The starting design is a three-helix, 76-residue minibinder that lays its second helix along the helices of its target, the flagellar biosynthesis protein FlgN from Desulfonatronum.

Target sequence: MPAPPEKFAFNPARSIMSRAILQNLHRQKQALFLLSHLLDEEFQHLSKSDPQAVASVEFSIQELLRQIADERRELKCAIHQIDPALPGIRDLPLILDESIRDQVRDTLRQIDVQEQDCARKAAQNAVTTRGLMDQNQALLDYLTNEIRPKNGHTYSQRGRWLHPGDTGALLKGRL

Starting design: SEEIKKQLKESFEELKELKEELKENPNPGAQTQAIYFLAAVGSLMIVAKFPVPEMKETIEEMDKVYDEVKELAGLS

Predicted structure:
Amino acid sequence: MPAPPEKFAFNPARSIMSRAILQNLHRQKQALFLLSHLLDEEFQHLSKSDPQAVASVEFSIQELLRQIADERRELKCAIHQIDPALPGIRDLPLILDESIRDQVRDTLRQIDVQEQDCARKAAQNAVTTRGLMDQNQALLDYLTNEIRPKNGHTYSQRGRWLHPGDTGALLKGRL
Amino acid sequence: SEEIKKQLKESFEELKELKEELKENPNPGAQTQAIYFLAAVGSLMIVAKFPVPEMKETIEEMDKVYDEVKELAGLS
Repeated sequence: MPAPPEKFAFNPARSIMSRAILQNLHRQKQALFLLSHLLDEEFQHLSKSDPQAVASVEFSIQELLRQIADERRELKCAIHQIDPALPGIRDLPLILDESIRDQVRDTLRQIDVQEQDCARKAAQNAVTTRGLMDQNQALLDYLTNEIRPKNGHTYSQRGRWLHPGDTGALLKGRL
Repeated sequence: SEEIKKQLKESFEELKELKEELKENPNPGAQTQAIYFLAAVGSLMIVAKFPVPEMKETIEEMDKVYDEVKELAGLS
């Protein structure tokens, strides 16, 4: 039973660059999957009103976003070395080794899906966090009014950073 | 997407204002508010980052000020 003939000419330089690009895209997909999980963890900590846990997860999220930005910068450089005139990422599979084109298309679709998922979770976390800011500011305002003289001499330097109106102004847009 | 761009720009201005306020009036007792503010800003940057690509340069500038506020608030 004869094996099918090898249909594709192997170009070593194109193959090396194509696999490097595919591995970059795999790393981006994996980082976005992790980002989705970290956003779930952030939501859990927000729901429990645990600010130190929120800070820990939030700063991990920011470091992961920097990693994704680095990967995207490296991808742009690699694409430019192959085809400086490529108009968009949609056409990327066409300039790569034929043997990996379907994997690249599939990985790009998965990246798109994961980006939409992360944006949705982030939008929910932004709304939830605004609610916690408002609650915490109201508590600070209550305590300030209950323990300060009305003349204001002992009040003016504390709690002014996030006035309830100022906090609302920071996040008053709708998501 | 225009609402997201507006919110991002407003949040960036308020982030810059917070940076200047913390430089002038350090307030170590306000860490909880700083944590929640930075988390809200960070989430908004994620929302804008993927569907609004024209805001990329704004987000890069915002990220630098974000880190300055984080340090001034004693959260680094």

On binder helix 2, Y36 nestles among target L46, P51, T129, L132 and M133, while F50 meets target L32, L35, E115 and C118. Helix 3 rests against target F59, and helix 1 touches FlgN's C-terminal stretch. All structures and binding outcomes here come from a predictive model, not from experiments.

Mutations are always in the binder, and each trial is built on and compared with the parent sequence, the best design so far.

## Trial 1

Problem: What does A34->K/F50->Y, both in helix 2, do?

Solution: It is predicted to be strongly deleterious. A34 only grazes target W161, whereas F50 fills a largely hydrophobic site that may not suit an added hydroxyl. The variant has no reliable pose, so neither mutation can be singled out.

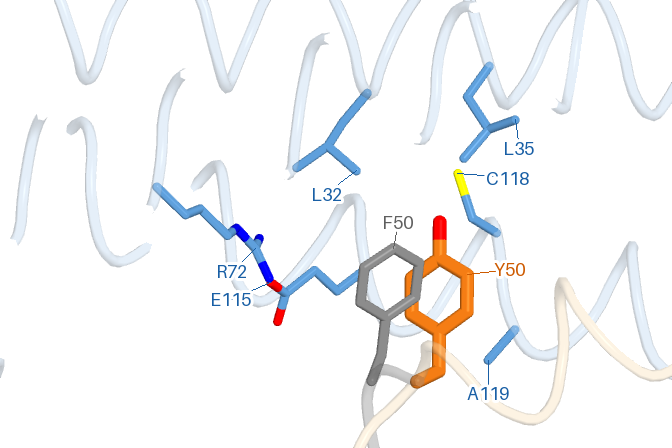
F50->Y overlaid on the parent pose, with the old side chain gray, the new one orange and target residues, including L32, L35 and C118, blue. In every panel, a dashed line is a polar contact in that particular model; a bond that most other predictions lack is treated as absent in the text.

## Trial 2

Problem: How does A30->S/T32->E/Y36->L/A39->I, in and just before helix 2, fare?

Solution: It scores far below the parent sequence and cannot be placed with confidence. Leucine may not replace the broad packing of Y36, and isoleucine may crowd target E58, which A39 touches.

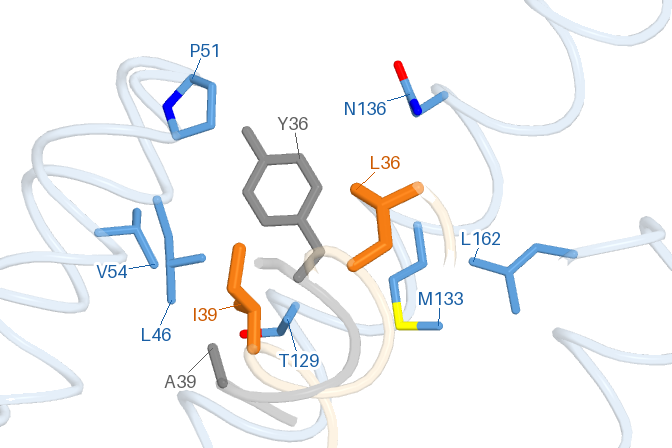
Y36->L/A39->I overlaid on the parent pose, near target L46, P51 and T129.

## Trial 3

Problem: Is E14->Y/Q31->N, in helices 1 and 2, expected to help or hurt?

Solution: It is expected to hurt badly. In the parent sequence E14 lies against target L170 and Q31 brushes target Q52. These modest contacts do not explain why no dependable pose remains.

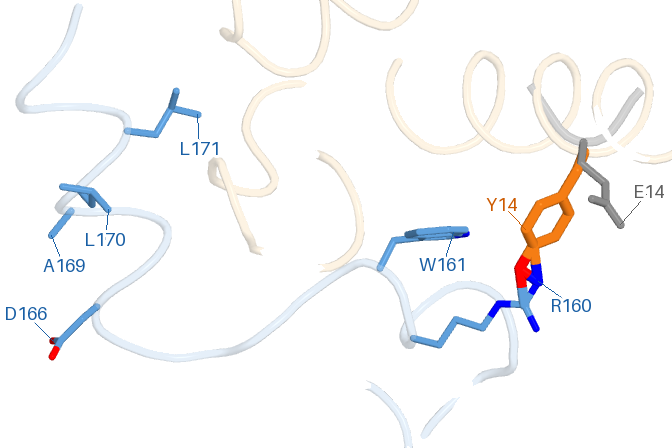
E14->Y with target W161, L170 and L171.

## Trial 4

Problem: What follows from S11->R/Y36->L/A39->V/F50->L, in helices 1 and 2?

Solution: The variant is predicted to bind far worse. In a shifted pose, L36 keeps target T129, L132 and M133 but loses L46 and P51, and V39 moves from target E58 to T129. L50 trades the ring's packing for a backbone hydrogen bond to target R72. R11 approaches target R130, probably adding repulsion.

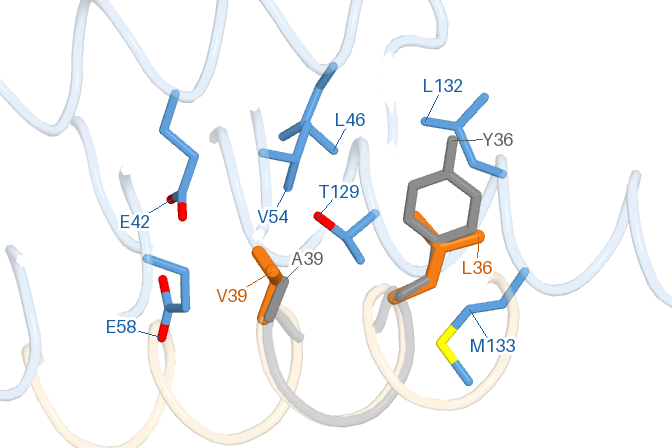
Y36->L/A39->V with target L46, E58 and T129.

## Trial 5

Problem: How does E3->W/Q7->D/Y66->H/K70->M, in helices 1 and 3, compare?

Solution: It scores below the parent sequence. The pose shifts, with W3 settling on target R174 as D7 loosens from it, and M70 touching target A55 instead of F59. H66 loses the tyrosine's hydrogen bond to target E58 and its packing on target F59 and Q62, a plausible cost of the shorter side chain.

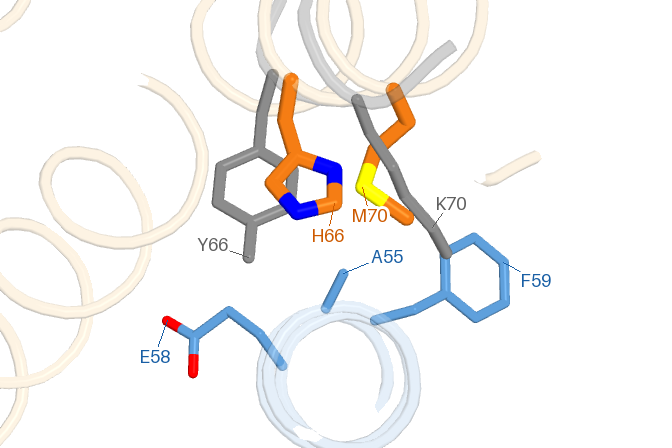
Y66->H/K70->M near target A55, E58 and F59, with the old binder overlaid on the new pose.

## Trial 6

Problem: What is predicted for T32->Q/Y36->I, early in helix 2?

Solution: The pair is predicted to be highly deleterious, leaving no trustworthy pose. Both original residues touch target P51, and branched isoleucine probably cannot span the site as a tyrosine ring does.

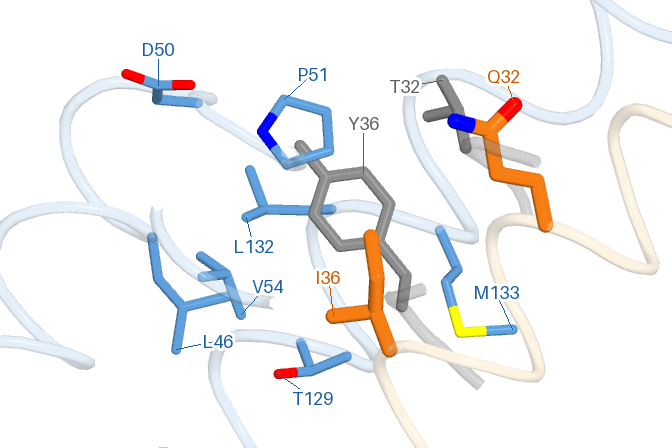
T32->Q/Y36->I with target L46, P51 and M133.

## Trial 7

Problem: Where does Q7->W/Y36->V, in helices 1 and 2, score?

Solution: It scores far below the parent sequence, and its placement is uncertain. Valine would likely leave much of the Y36 site empty, though replacing Q7 beside target R174 may also matter.

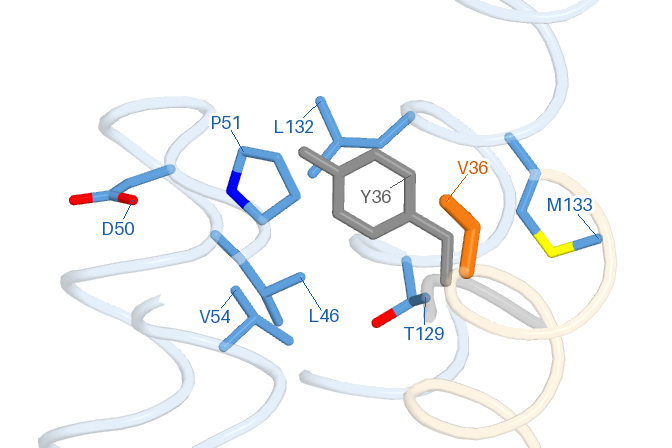
Y36->V overlaid on the parent pose, near target L46, P51 and L132.

## Trial 8

Problem: What does Q33->L/Y36->A/V47->I/F50->L, along helix 2, do?

Solution: It is expected to hurt greatly, and no clear pose emerges. Leucine cannot make the side-chain hydrogen bonds of Q33, which pairs with target N136 and Q137, and alanine removes the Y36 ring. Earlier trials make the ring the likelier cause.

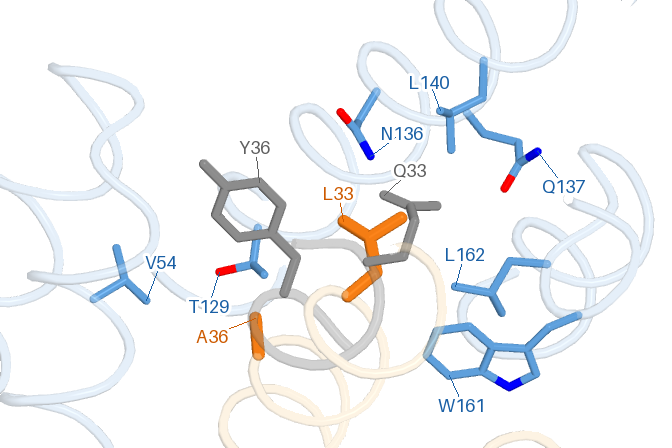
Q33->L/Y36->A overlaid on the parent pose, near target T129, N136 and Q137.

## Trial 9

Problem: Is A40->T/F50->Y, in helix 2, predicted to bind better or worse?

Solution: It is predicted to bind much worse, without a reliable pose. Threonine adds a polar branch where A40 meets target T129. However, F50->Y is shared with trial 1, which casts suspicion on the tyrosine.

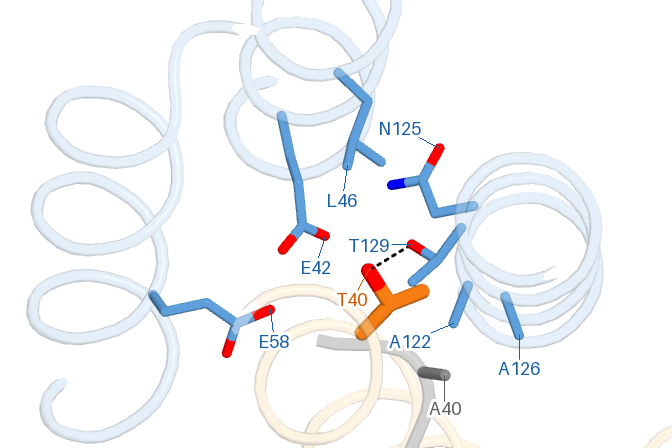
A40->T with target N125, A126 and T129.

## Trial 10

Problem: How does A30->K/I35->K/A39->L/V47->I, in and just before helix 2, fare?

Solution: The set is predicted to be severely deleterious, with no settled placement. I35 covers target P51, V54 and A55, a nonpolar patch probably ill suited to lysine's charge. Leucine at 39 may also crowd target E58.

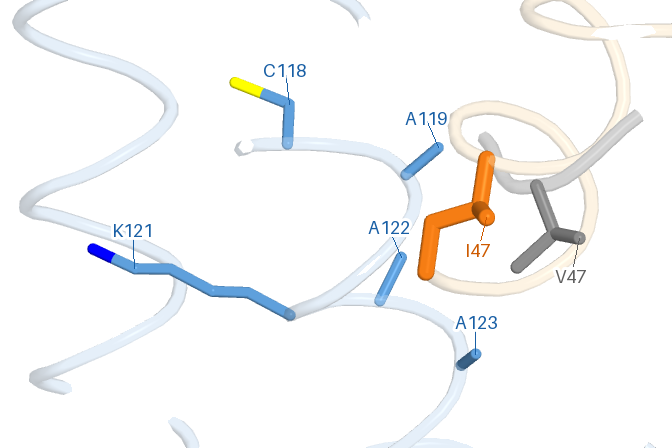
V47->I overlaid on the parent pose, near target A119, A122 and A123.

## Trial 11

Problem: What follows from S43->N/M45->K, in helix 2?

Solution: The pair is predicted to be beneficial and enters the parent sequence. N43 keeps serine's packing on target A122, N125 and A126 and adds a hydrogen bond to target E42. K45 hydrogen-bonds to target Q62, which methionine only skims. The new bonds may together outweigh the contacts with target W161 that binder L18 and Q33 lose as the pose shifts.

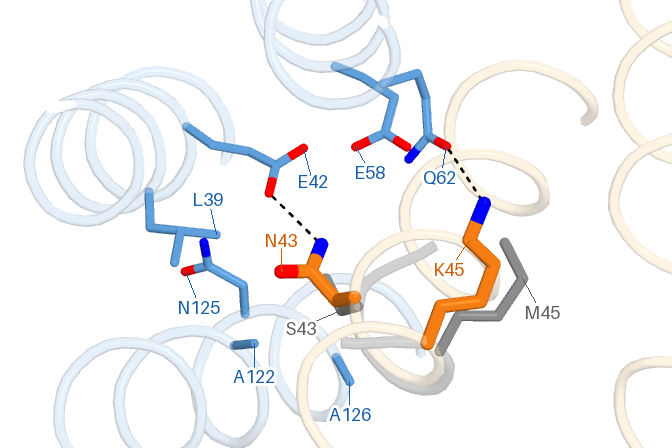
S43->N/M45->K with target E42, Q62 and N125.

## Trial 12

Problem: What is predicted for N27->M/Y36->S/F37->I/K70->L, across a loop and helices 2 and 3?

Solution: It scores far below the new parent sequence and has no convincing pose. Y36 and F37 both contact target M133, so removing both rings plausibly strips away important hydrophobic packing.

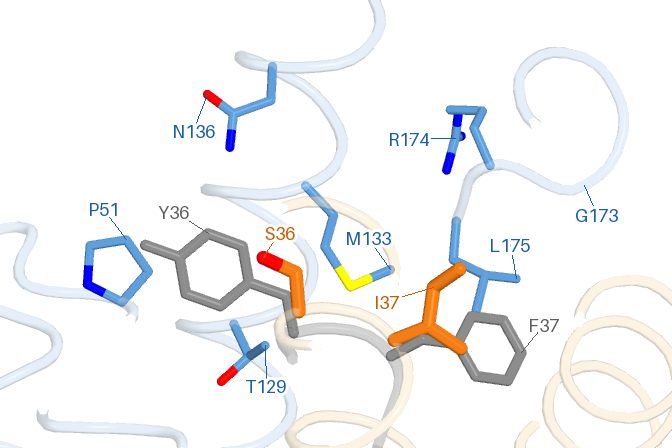
Y36->S/F37->I with target P51, T129 and M133.

## Trial 13

Problem: How does A30->S/Q33->I/Y36->L/A39->I, in and just before helix 2, compare?

Solution: It is predicted to bind far worse. The binder adopts a different pose, with L36 on target L65, C118 and A119, away from the tyrosine's site. I33 meets target R72 and E115 instead of N136, and I39 leaves target E58 for A122 and A123. These replacement contacts apparently do not compensate.

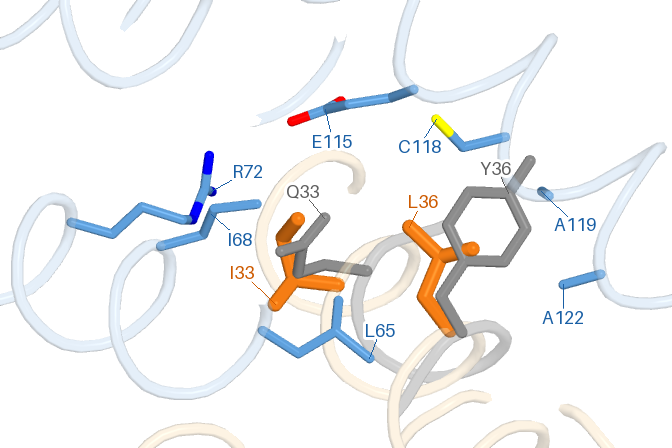
Q33->I/Y36->L near target L65, R72 and C118, with the old binder overlaid on the new pose.

## Trial 14

Problem: Is Q33->L/I46->V/F50->L/P51->M, along helix 2, expected to help or hurt?

Solution: It is expected to help, and all four mutations join the parent sequence. In a shifted pose, L33 lies against target N136 and Q137, giving up a hydrogen bond to N136. V46 keeps target L65 and A122 but releases C118, while L50 meets target E115 and C118 rather than L32. M51 reaches target A119, where proline has no steady contact. Flexible nonpolar side chains may fit this end better, but no mutation is isolated.

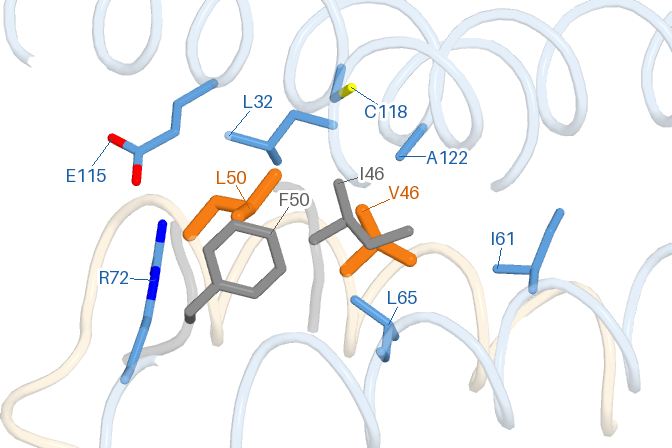
I46->V/F50->L with target L65, E115 and C118.

## Trial 15

Problem: What does E21->W/G29->Y/A40->F/L75->F, across helices 1 and 2 and the loops, do?

Solution: It is predicted to be neutral, so the parent sequence stays. W21 and Y29 reach target L140, F40 extends from target T129 to A126, R130 and M133, and F75 adds target A55. Losses may offset these gains, as Y36 parts from target T129 and A39 from target E58.

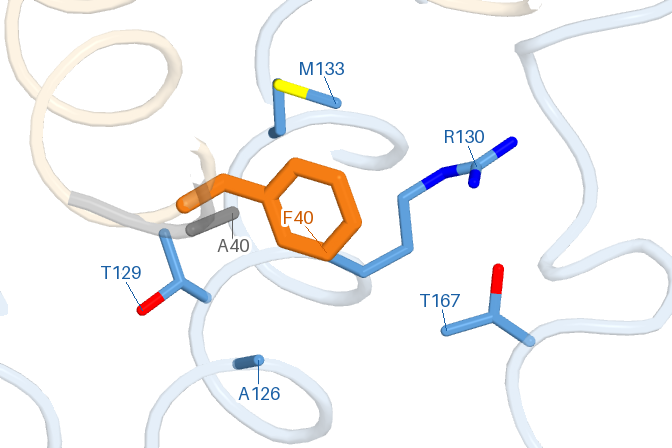
A40->F with target A126, T129, R130 and M133.

## Trial 16

Problem: Where does S11->F/V47->I, in helices 1 and 2, score?

Solution: It scores about level with the parent sequence and is not kept. I47 touches target A119, A122 and A123, just as valine does. F11 gains target A126, R130 and L170, perhaps balanced by losses elsewhere, such as binder Y66 leaving target F59.

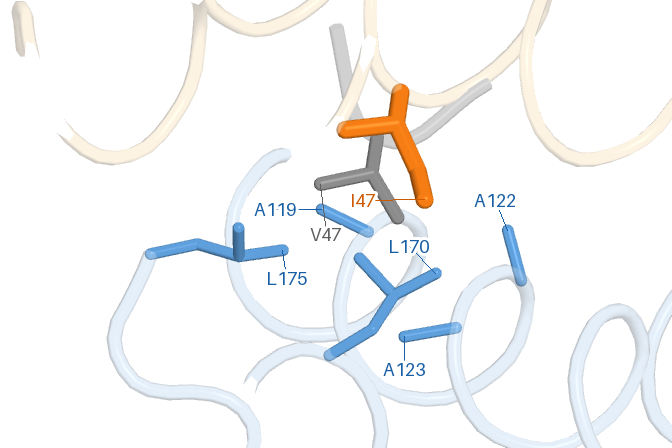
V47->I with target A119, A122 and A123.

## Trial 17

Problem: How does E17->I/Y36->F/A39->Y/K45->H, in helices 1 and 2, fare?

Solution: It is expected to hurt severely, and the pose becomes unreliable. Position 36 loses its hydroxyl, position 39 gains bulk beside target E58, and histidine may not reach target Q62 as lysine does. Any of these could contribute.

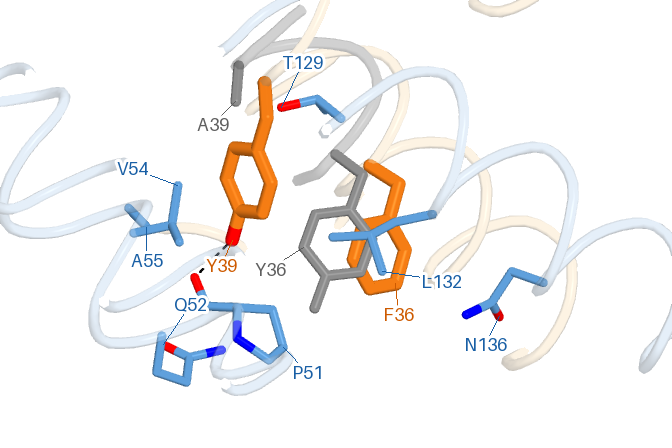
Y36->F/A39->Y with target P51, V54 and T129.

## The resulting design

The best design, from trial 14, carries Q33->L/S43->N/M45->K/I46->V/F50->L/P51->M and is predicted to bind far better than the start.

Final sequence: SEEIKKQLKESFEELKELKEELKENPNPGAQTLAIYFLAAVGNLKVVAKLMVPEMKETIEEMDKVYDEVKELAGLS

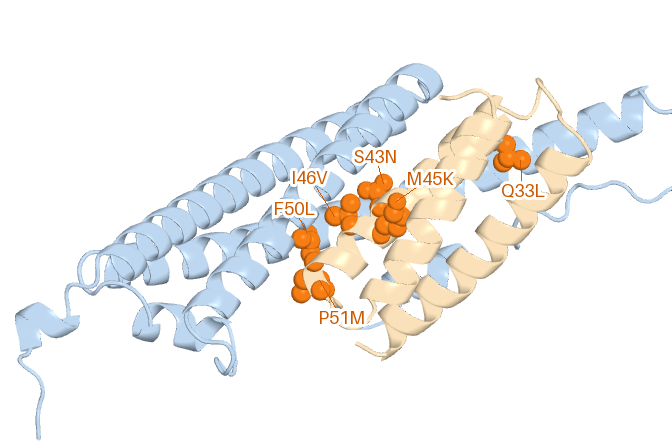
The final complex, with the target pale blue, the binder pale orange and the side chains changed from the start as orange spheres.

The predictions favor an interface carried by binder helix 2, with tyrosine at 36 between target L46, P51 and M133, hydrophobic I35 and F37 beside it, and small alanine at 39. Every variant replacing Y36 or enlarging A39 scores far lower, although none tests either change alone.

Midway along, they favor the hydrogen-bond donors N43 and K45, facing target E42 and Q62, supported by Y66 on helix 3 against target E58 and F59. Aliphatic side chains are favored as a group at binder 33, 46, 50 and 51. Q33->L and F50->L also occur in poor variants lacking Y36, so a poor combination need not condemn each member.

The predictions argue against combinations with tyrosine at 50, lysine at 35 or arginine at 11 near target R130. Extra aromatic residues at binder 11, 21, 29, 40 and 75 add contacts but bring no predicted gain in the combinations tried.